# Side-chain changes in a minibinder against a DUF961 protein

The starting design was a 92-residue minibinder that laid its β-sheet against a DUF961 domain-containing protein from Holdemania. All structures and outcomes described here are computational predictions, untested by experiment.

Target sequence: MVTATMADLLDSRREDSCTIQRVQPAAAGALDRNEQYVDVKTGVRCHLSLKTMSVPDGVGRYQVVNVFQVFVRPEIEIKQGDRLIVTKQGLTYVLAAGKAIRYGSHLEVTCQEVADV

Starting binder: HEKVIIEEIKESDYITYELFFGKDKKDTLEVHIFKYEYDENGKIIPELTEEHFMVIDLGKKITVRGTNVEFVPEKITDKIIEIAKKAKKELN

Structure prediction before any mutation:
Amino acid sequence: MVTATMADLLDSRREDSCTIQRVQPAAAGALDRNEQYVDVKTGVRCHLSLKTMSVPDGVGRYQVVNVFQVFVRPEIEIKQGDRLIVTKQGLTYVLAAGKAIRYGSHLEVTCQEVADV
Amino acid sequence: HEKVIIEEIKESDYITYELFFGKDKKDTLEVHIFKYEYDENGKIIPELTEEHFMVIDLGKKITVRGTNVEFVPEKITDKIIEIAKKAKKELN
Repeated sequence: MVTATMADLLDSRREDSCTIQRVQPAAAGALDRNEQYVDVKTGVRCHLSLKTMSVPDGVGRYQVVNVFQVFVRPEIEIKQGDRLIVTKQGLTYVLAAGKAIRYGSHLEVTCQEVADV
Repeated sequence: HEKVIIEEIKESDYITYELFFGKDKKDTLEVHIFKYEYDENGKIIPELTEEHFMVIDLGKKITVRGTNVEFVPEKITDKIIEIAKKAKKELN
């Protein structure tokens, strides 16, 4: 009998794929000293949950905003500022990761869509 | 407690709840929520499936953590707590 962990069970329901990119300092002696995003991990199983939320606009109305959340296995490391390239149903989303919150069953991170993709 | 309890609760055809006890906190319950939306043919629309997460303090019967979980009815929260407390007794 195979006993699934809580993380394994939740991960089995996720169908999206994520590449995690992180800014790396330029190598010493490199001709190009600009920082650039490099792949930290590819093929990460995830769920991109796209939600809408009504937020007061401060003048007695409210506006609808999109909320992007990414759910992954708890052992995955995502740092604030990472770029997440998520493939969902054939579409690609480029996201900027906020602060990740780790639980025993998963890691969740609220993201913003990168506007100039 | 090191044991994990998994249980699904459907109030409607659109939402499932899976219940897990916190590993280090015996009075906490982690609830994973999948909210499904269906097309006109009755098939799940994967790009609209939402995942939510909340933590319930079983002793206080309150949600202590959660993002965008206000859609969960109080009746369902009470039922989740009832099921979790019954399952906890069976583990002891």

Binder Val4, Ile6, Phe20, His32 and Phe34 covered a target helix bearing Met6, Leu9, Leu10 and Arg13, while binder Glu8 and Glu18 formed salt bridges with that arginine. On the binder's fourth strand, Thr49 and Glu51 made backbone hydrogen bonds to the target strand carrying His47, Ser49 and Lys51. Nearby, binder Phe53 rested against target Tyr103 and His106.

Each step was compared with the baseline, meaning the best design up to that point.

## Step 1: E50H and F53I

The predicted effect of E50H with F53I was a decrease in binding. Binder Glu50 had only grazed the target strand, whereas Phe53 had packed against target Tyr103 and His106. Isoleucine may have fitted those rings less well, but the variant could not be placed reliably. The starting design remained the baseline.

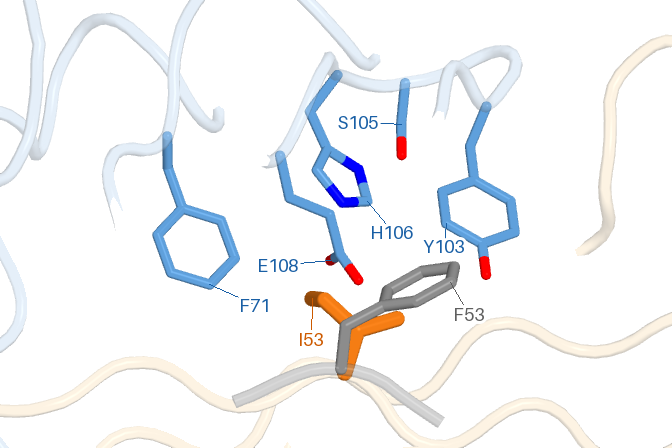
F53I overlaid on the baseline pose near target Tyr103 and His106, with the old side chain gray, the new one orange and target residues blue. Here and below, any dashes link polar atoms that lie close in one sampled model; a bond that most other predictions lack is treated as absent in the text.

## Step 2: F34D and Y36W

With F34D and Y36W, the design was predicted to bind less strongly. Binder Phe34 had lain against target Arg13, which Tyr36 only brushed. Aspartate can pair with arginine, but lacks a broad face to support its long side chain. No dependable pose was available to check this explanation, and both changes were dropped.

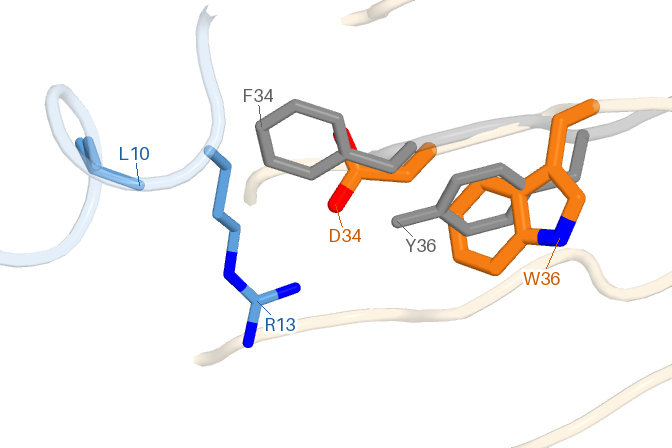
F34D and Y36W overlaid on the baseline pose beside target Leu10 and Arg13.

## Step 3: E30Y and T49S

E30Y and T49S were expected to weaken binding and were not kept. Binder Glu30 had skimmed target Gly104 and Ser105, and Thr49 had made a backbone hydrogen bond to target His47. Serine can make the same bond but favors strands less than threonine, while tyrosine might crowd the target loop. The variant's placement was too uncertain to distinguish these possibilities.

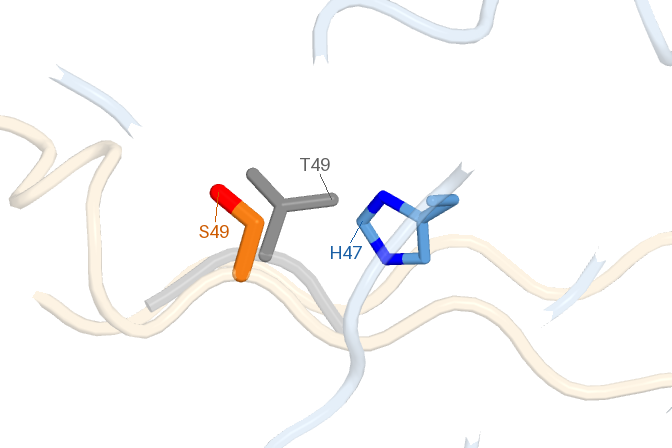
T49S beside target His47.

## Step 4: F34Q and P46Q

Together, F34Q and P46Q destabilized the modelled complex. Binder Phe34 had contacted target Arg13, and Pro46 had sat against target Gln89. Two flexible, polar side chains may have supplied less packing surface than the rings they replaced, although no reliable pose emerged. The baseline stood.

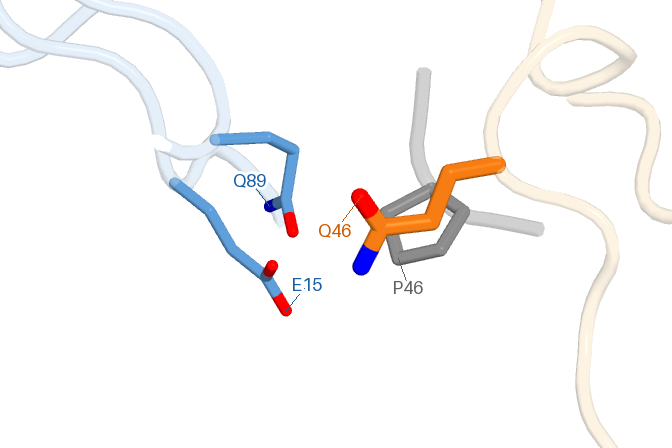
P46Q superimposed on the baseline pose near target Glu15 and Gln89.

## Step 5: F20L and F53Y

Predicted engagement of the target waned with F20L and F53Y. Binder Phe20 had spanned target Met6, Leu9 and Leu10, a patch that leucine might cover less fully. Tyrosine at binder position 53 added a hydroxyl that would need accommodating near target Tyr103 and His106. Without a trustworthy pose the cause stayed open, and the pair was set aside.

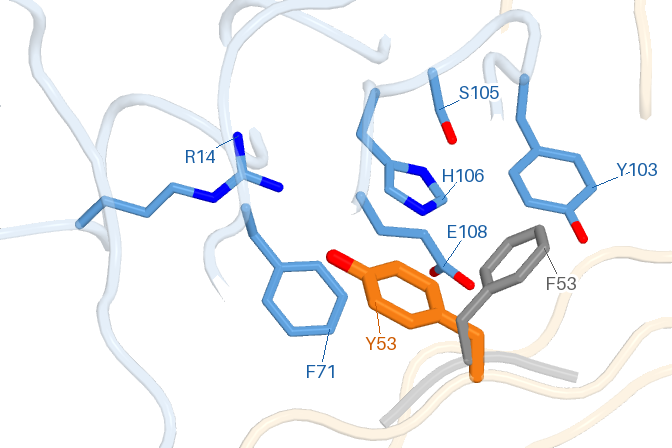
F53Y overlaid on the baseline pose among target Tyr103, His106 and Glu108.

## Step 6: E47Y and E50L

Weaker binding was computed for E47Y with E50L. Both binder glutamates had been peripheral, Glu47 near target Lys88 and Gln89, and Glu50 near target His47, Ser49 and Leu50. These faint contacts did not explain the loss, and the variant had no well-defined pose. Neither change was retained.

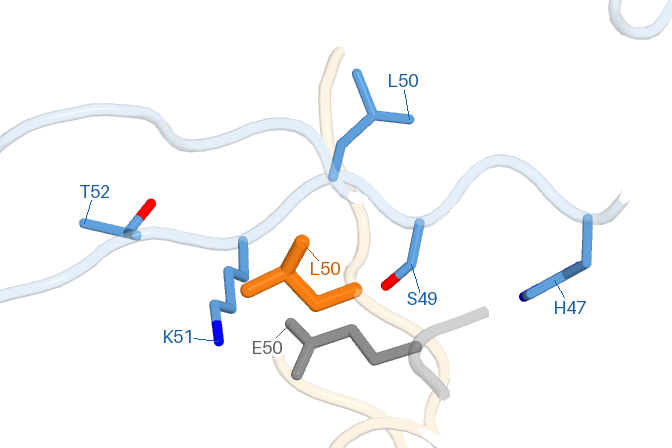
E50L beside the target strand from His47 to Thr52.

## Step 7: E37Y and E47S

The predicted change for E37Y with E47S was a large increase in binding. Binder position 37 made no steady target contact before or after, and Ser47 brushed target Lys88 and Gln89 just as glutamate had. Elsewhere, binder Val55 gained packing against target Tyr103 as Arg65 lost it. Binder Phe20 also lost contact with target Leu10, and Glu51 its salt bridge to target Arg14.

The contacts did not account for the gain, which may have come from removing negative charge or from an effect on the binder's fold. Both changes entered the baseline.

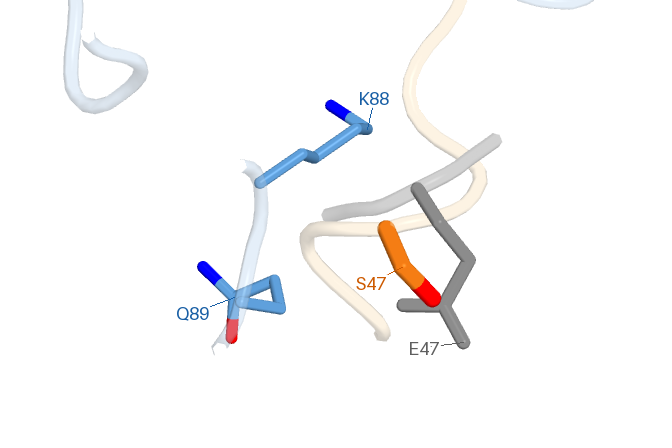
E47S beside target Lys88 and Gln89.

## Step 8: F20Y and E50K

Once given F20Y and E50K, the binder was predicted to bind far less strongly. In the baseline, binder Phe20 touched target Met6, and Glu50 lay against target Lys51. A hydroxyl beside a nonpolar patch and a lysine beside another lysine were both plausible liabilities. The variant could not be positioned with confidence and was discarded.

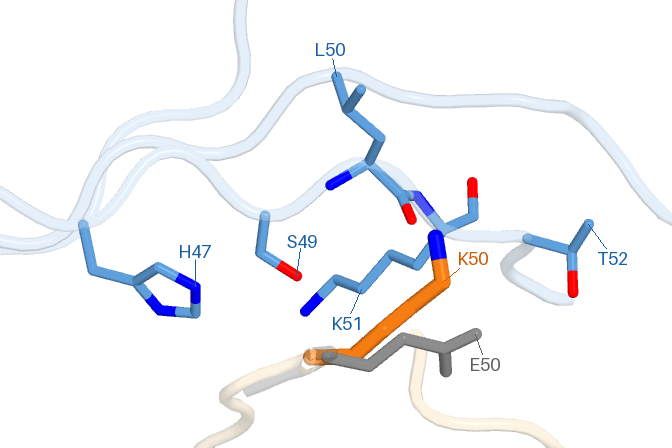
E50K superimposed on the baseline pose near target Ser49, Leu50 and Lys51.

## Step 9: H52A and T67S

The expectation for H52A with T67S was much weaker binding. Binder His52 had packed against target Lys51, and Thr67 had hydrogen-bonded to target Glu108. Alanine probably gave up that packing, and serine may have held its hydroxyl less firmly in place. No reliable pose confirmed either idea, and the baseline was unchanged.

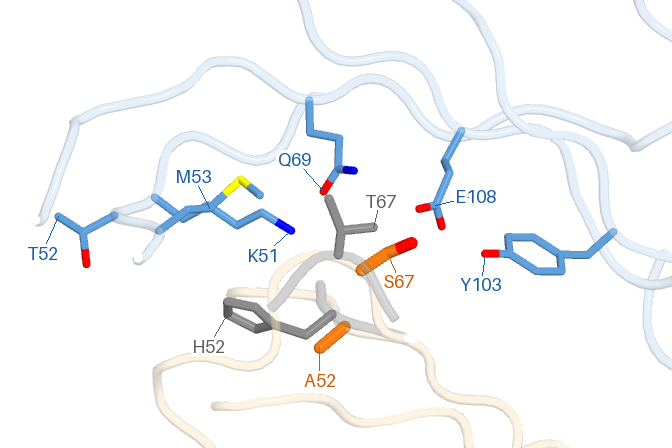
H52A and T67S overlaid on the baseline pose near target Lys51 and Glu108.

## Step 10: I44R and D78K

I44R and D78K greatly stabilized the modelled complex. Binder Ile44 had made no steady target contact, but Arg44 reached from its loop to form a salt bridge with target Glu15. Position 78, on the binder's helix, had no lasting contact with either side chain. Binder Val4 gained packing on target Met6 and Leu9, and Phe20 on target Leu9. A close approach of like charges between binder Lys3 and target Arg13 disappeared, as did hydrogen bonds from binder Glu30 and His32 to target Ser105.

Both changes made the binder more positive, so the benefit could not be assigned to the new salt bridge alone. Both were carried forward.

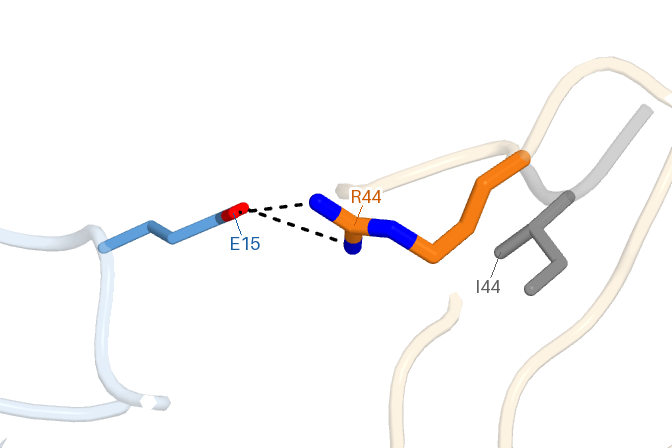
I44R beside target Glu15.

## Step 11: E50D and F53V

Modelled engagement declined with E50D and F53V. Unlike the loosely engaged glutamate, binder Asp50 hydrogen-bonded to target Ser49 and paired with target Lys51. Val53 still touched target Tyr103 and His106. However, binder Glu51 lost its backbone bond to target Ser49, His52 its hydrogen bond to target Lys51, and Phe20 its packing on target Met6. The new contacts apparently did not offset these losses and the smaller side chain at 53, and the baseline held.

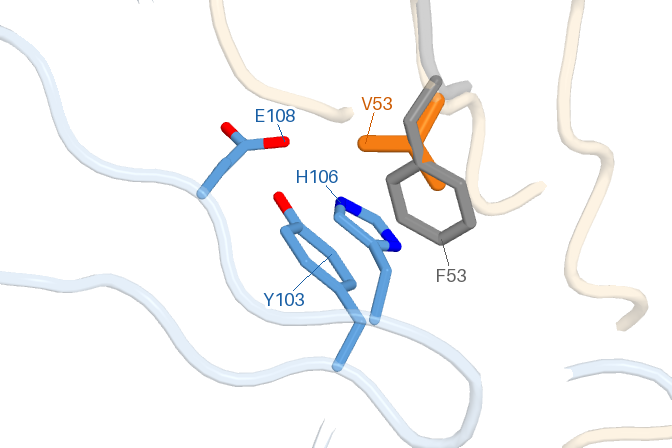
F53V beside target Tyr103, His106 and Glu108.

## Step 12: S47E and N68G

Essentially unaltered binding was computed for S47E with N68G. Binder Glu47 packed against target Gln89, which serine had only grazed, while Gly68 gave up asparagine's hydrogen bond to target Lys51. Binder Glu2 also gained contacts with target Thr5 and Met6. The lost bond thus seemed dispensable or compensated. The changes were not adopted.

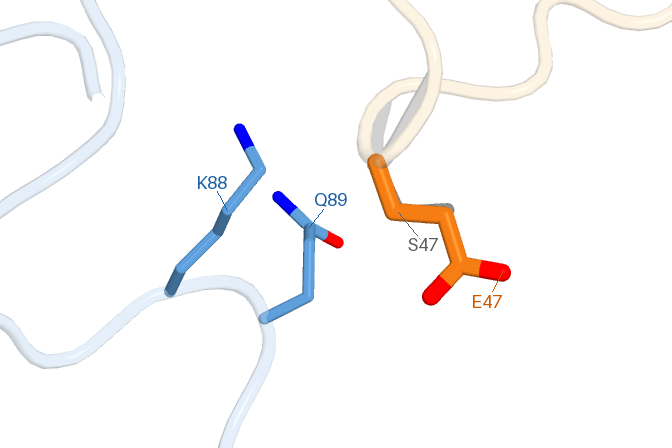
S47E beside target Lys88 and Gln89.

## Step 13: F34Y and F53Q

The predicted effect of F34Y with F53Q was a steep decrease in binding. Binder Phe34 had covered target Leu10 and Arg13, and Phe53 had met target Tyr103 and His106. Both changes put polar groups into packing sites, where shedding water may have been costly. The variant lacked a credible pose and was dropped.

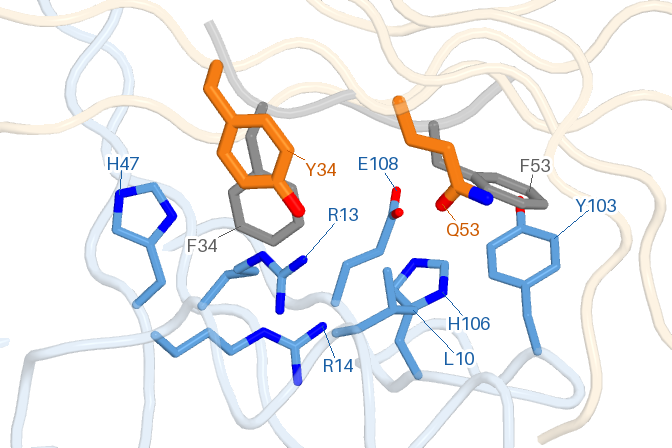
F34Y and F53Q overlaid on the baseline pose near target Leu10, Arg13, Tyr103 and His106.

## Step 14: I6V and E18G

With I6V and E18G, the design was predicted to bind about as strongly as before. Binder position 6 lost its marginal contact with target Leu9, and position 18 its salt bridge to target Arg13. Among other shifts, binder Glu2 gained contacts with target Met6. The salt bridge appeared inessential, but the variant offered no advantage and the baseline stayed.

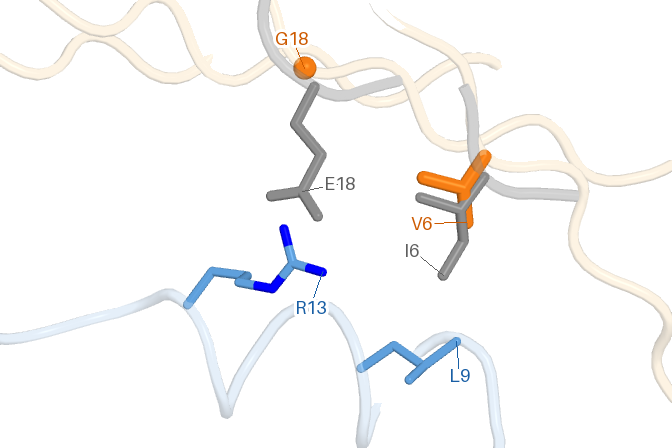
I6V and E18G beside target Leu9 and Arg13.

## Step 15: R44K and N68H

R44K and N68H were expected to leave binding roughly unchanged. Binder Lys44 did not maintain the salt bridge to target Glu15, and His68 only skimmed target Lys51 and Gln69 in place of asparagine's hydrogen bond. Since lysine preserved the charge, the gain in step 10 may have owed more to overall electrostatics than to one ion pair. Arg44 and Asn68 were retained.

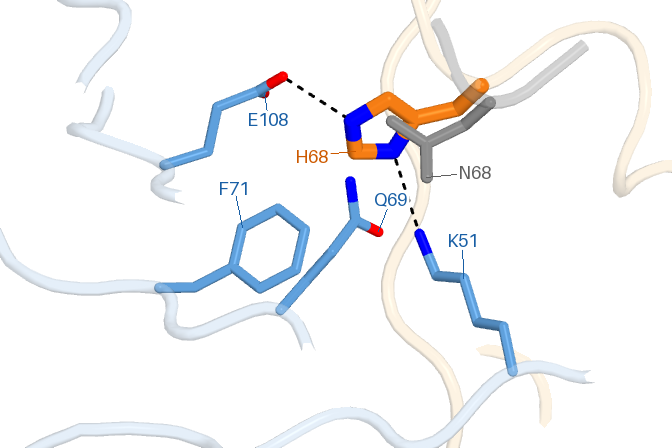
N68H near target Lys51, Gln69 and Glu108.

## Step 16: S47E and N68E

S47E with N68E strongly destabilized the predicted complex. Binder Glu47 again packed against target Gln89, and Glu68 replaced a hydrogen bond to target Lys51 with a salt bridge. Across the interface, however, binder Val4 and Phe20 lost contact with target Leu9, and Phe20 with target Arg13.

S47E had been tolerated alongside glycine at 68, which implicated Glu68 in this background. Further negative charge, near target Glu108, may have outweighed the salt bridge. The pair was rejected.

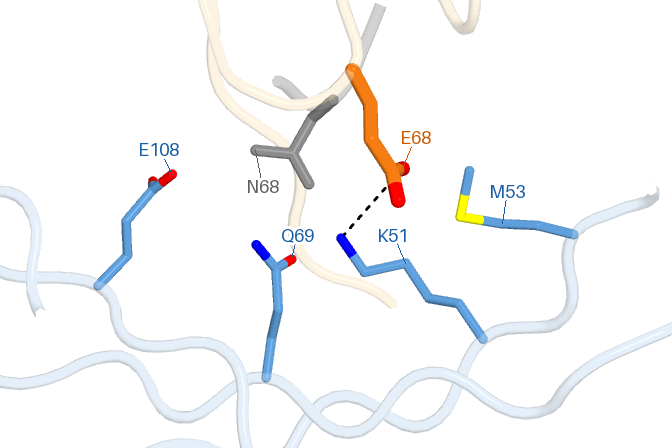
N68E among target Lys51, Met53, Gln69 and Glu108.

## Step 17: H52Q and F71N

Predicted engagement fell sharply with H52Q and F71N. Binder His52 had both packed against and hydrogen-bonded to target Lys51, which glutamine scarcely reached. Binder Phe71 had covered target Lys51, Met53 and Val67, whereas asparagine only brushed the first two. Uncovering this largely nonpolar surface probably contributed, though the two changes were not separated. Neither was kept.

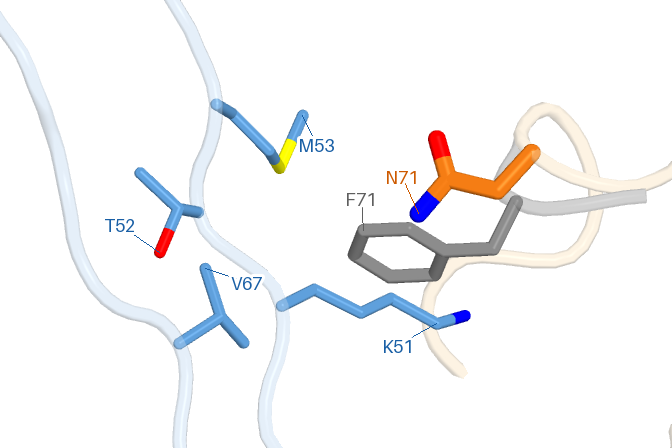
Binder change F71N beside target Lys51, Met53 and Val67.

## Step 18: E18R and E70R

Far weaker binding was computed for E18R with E70R. Binder Glu18 had paired with target Arg13, while Glu70 lay at the margin of target Met53. Because glycine had been tolerated at 18, repulsion or crowding by arginine seemed likelier than simple loss of the salt bridge. The pose was unresolved and E70R may also have contributed. The baseline stood.

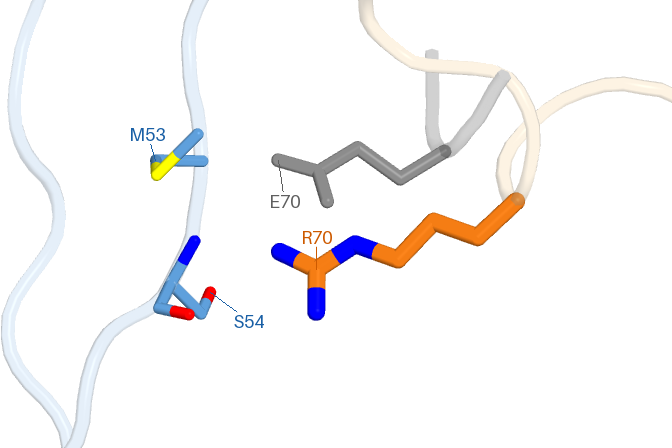
E70R superimposed on the baseline pose near target Met53 and Ser54.

## Step 19: F34Q and F53W

The predicted change for F34Q with F53W was a large decrease in binding. Glutamine removed the binder ring that had covered target Leu10 and Arg13, and tryptophan may have been too bulky beside target Tyr103 and His106. No dependable pose was obtained, and the changes were discarded.

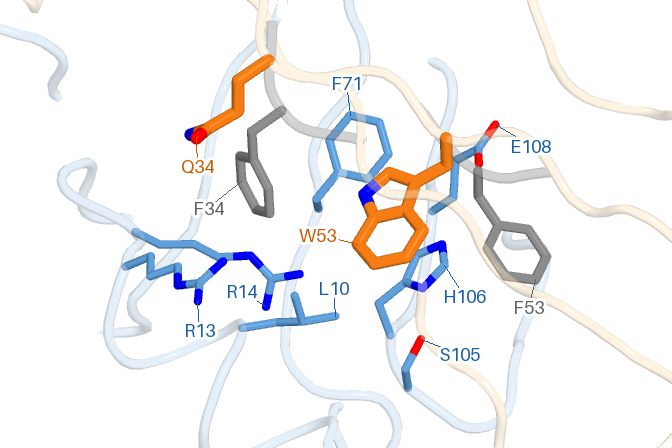
F34Q and F53W near target Leu10, Arg13, Phe71 and His106.

## The resulting design and what the target favors

The best design was that of step 10, carrying E37Y, I44R, E47S and D78K. It was predicted to bind far better than the start, with a confidently modelled interface.

Final binder: HEKVIIEEIKESDYITYELFFGKDKKDTLEVHIFKYYYDENGKRIPSLTEEHFMVIDLGKKITVRGTNVEFVPEKITKKIIEIAKKAKKELN

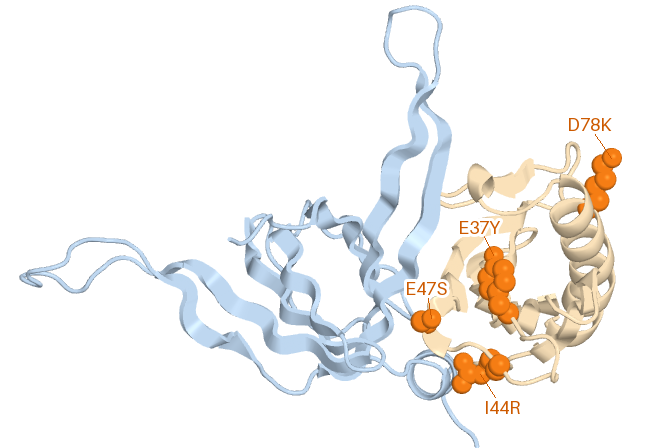
The final complex, with the target pale blue, the binder pale orange and side chains that differ from the start as orange spheres.

The predictions favored a binder that paired with the target strand through the backbone of Thr49 and Glu51, with Glu51 also engaging target Arg14 and His47. Around this pairing, they favored ring-bearing side chains at three sites. Binder Phe20, His32 and Phe34, helped by Val4, covered the target helix. Binder Phe53 met target Tyr103 and His106. Binder His52 and Phe71 packed against target Lys51, the phenylalanine extending to target Met53 and Val67. Every variant that replaced one of these four phenylalanines fared worse, although each carried a second change.

At the periphery, the predictions favored a less acidic binder, with Tyr37 and Ser47 together, and arginine or lysine at 44 alongside Lys78. Individual polar contacts at binder positions 18, 44 and 68 appeared expendable. The choices to avoid, as far as paired changes could show, were polar or differently sized replacements for the phenylalanines, positive charges facing target Arg13 or Lys51, and glutamate at binder position 68.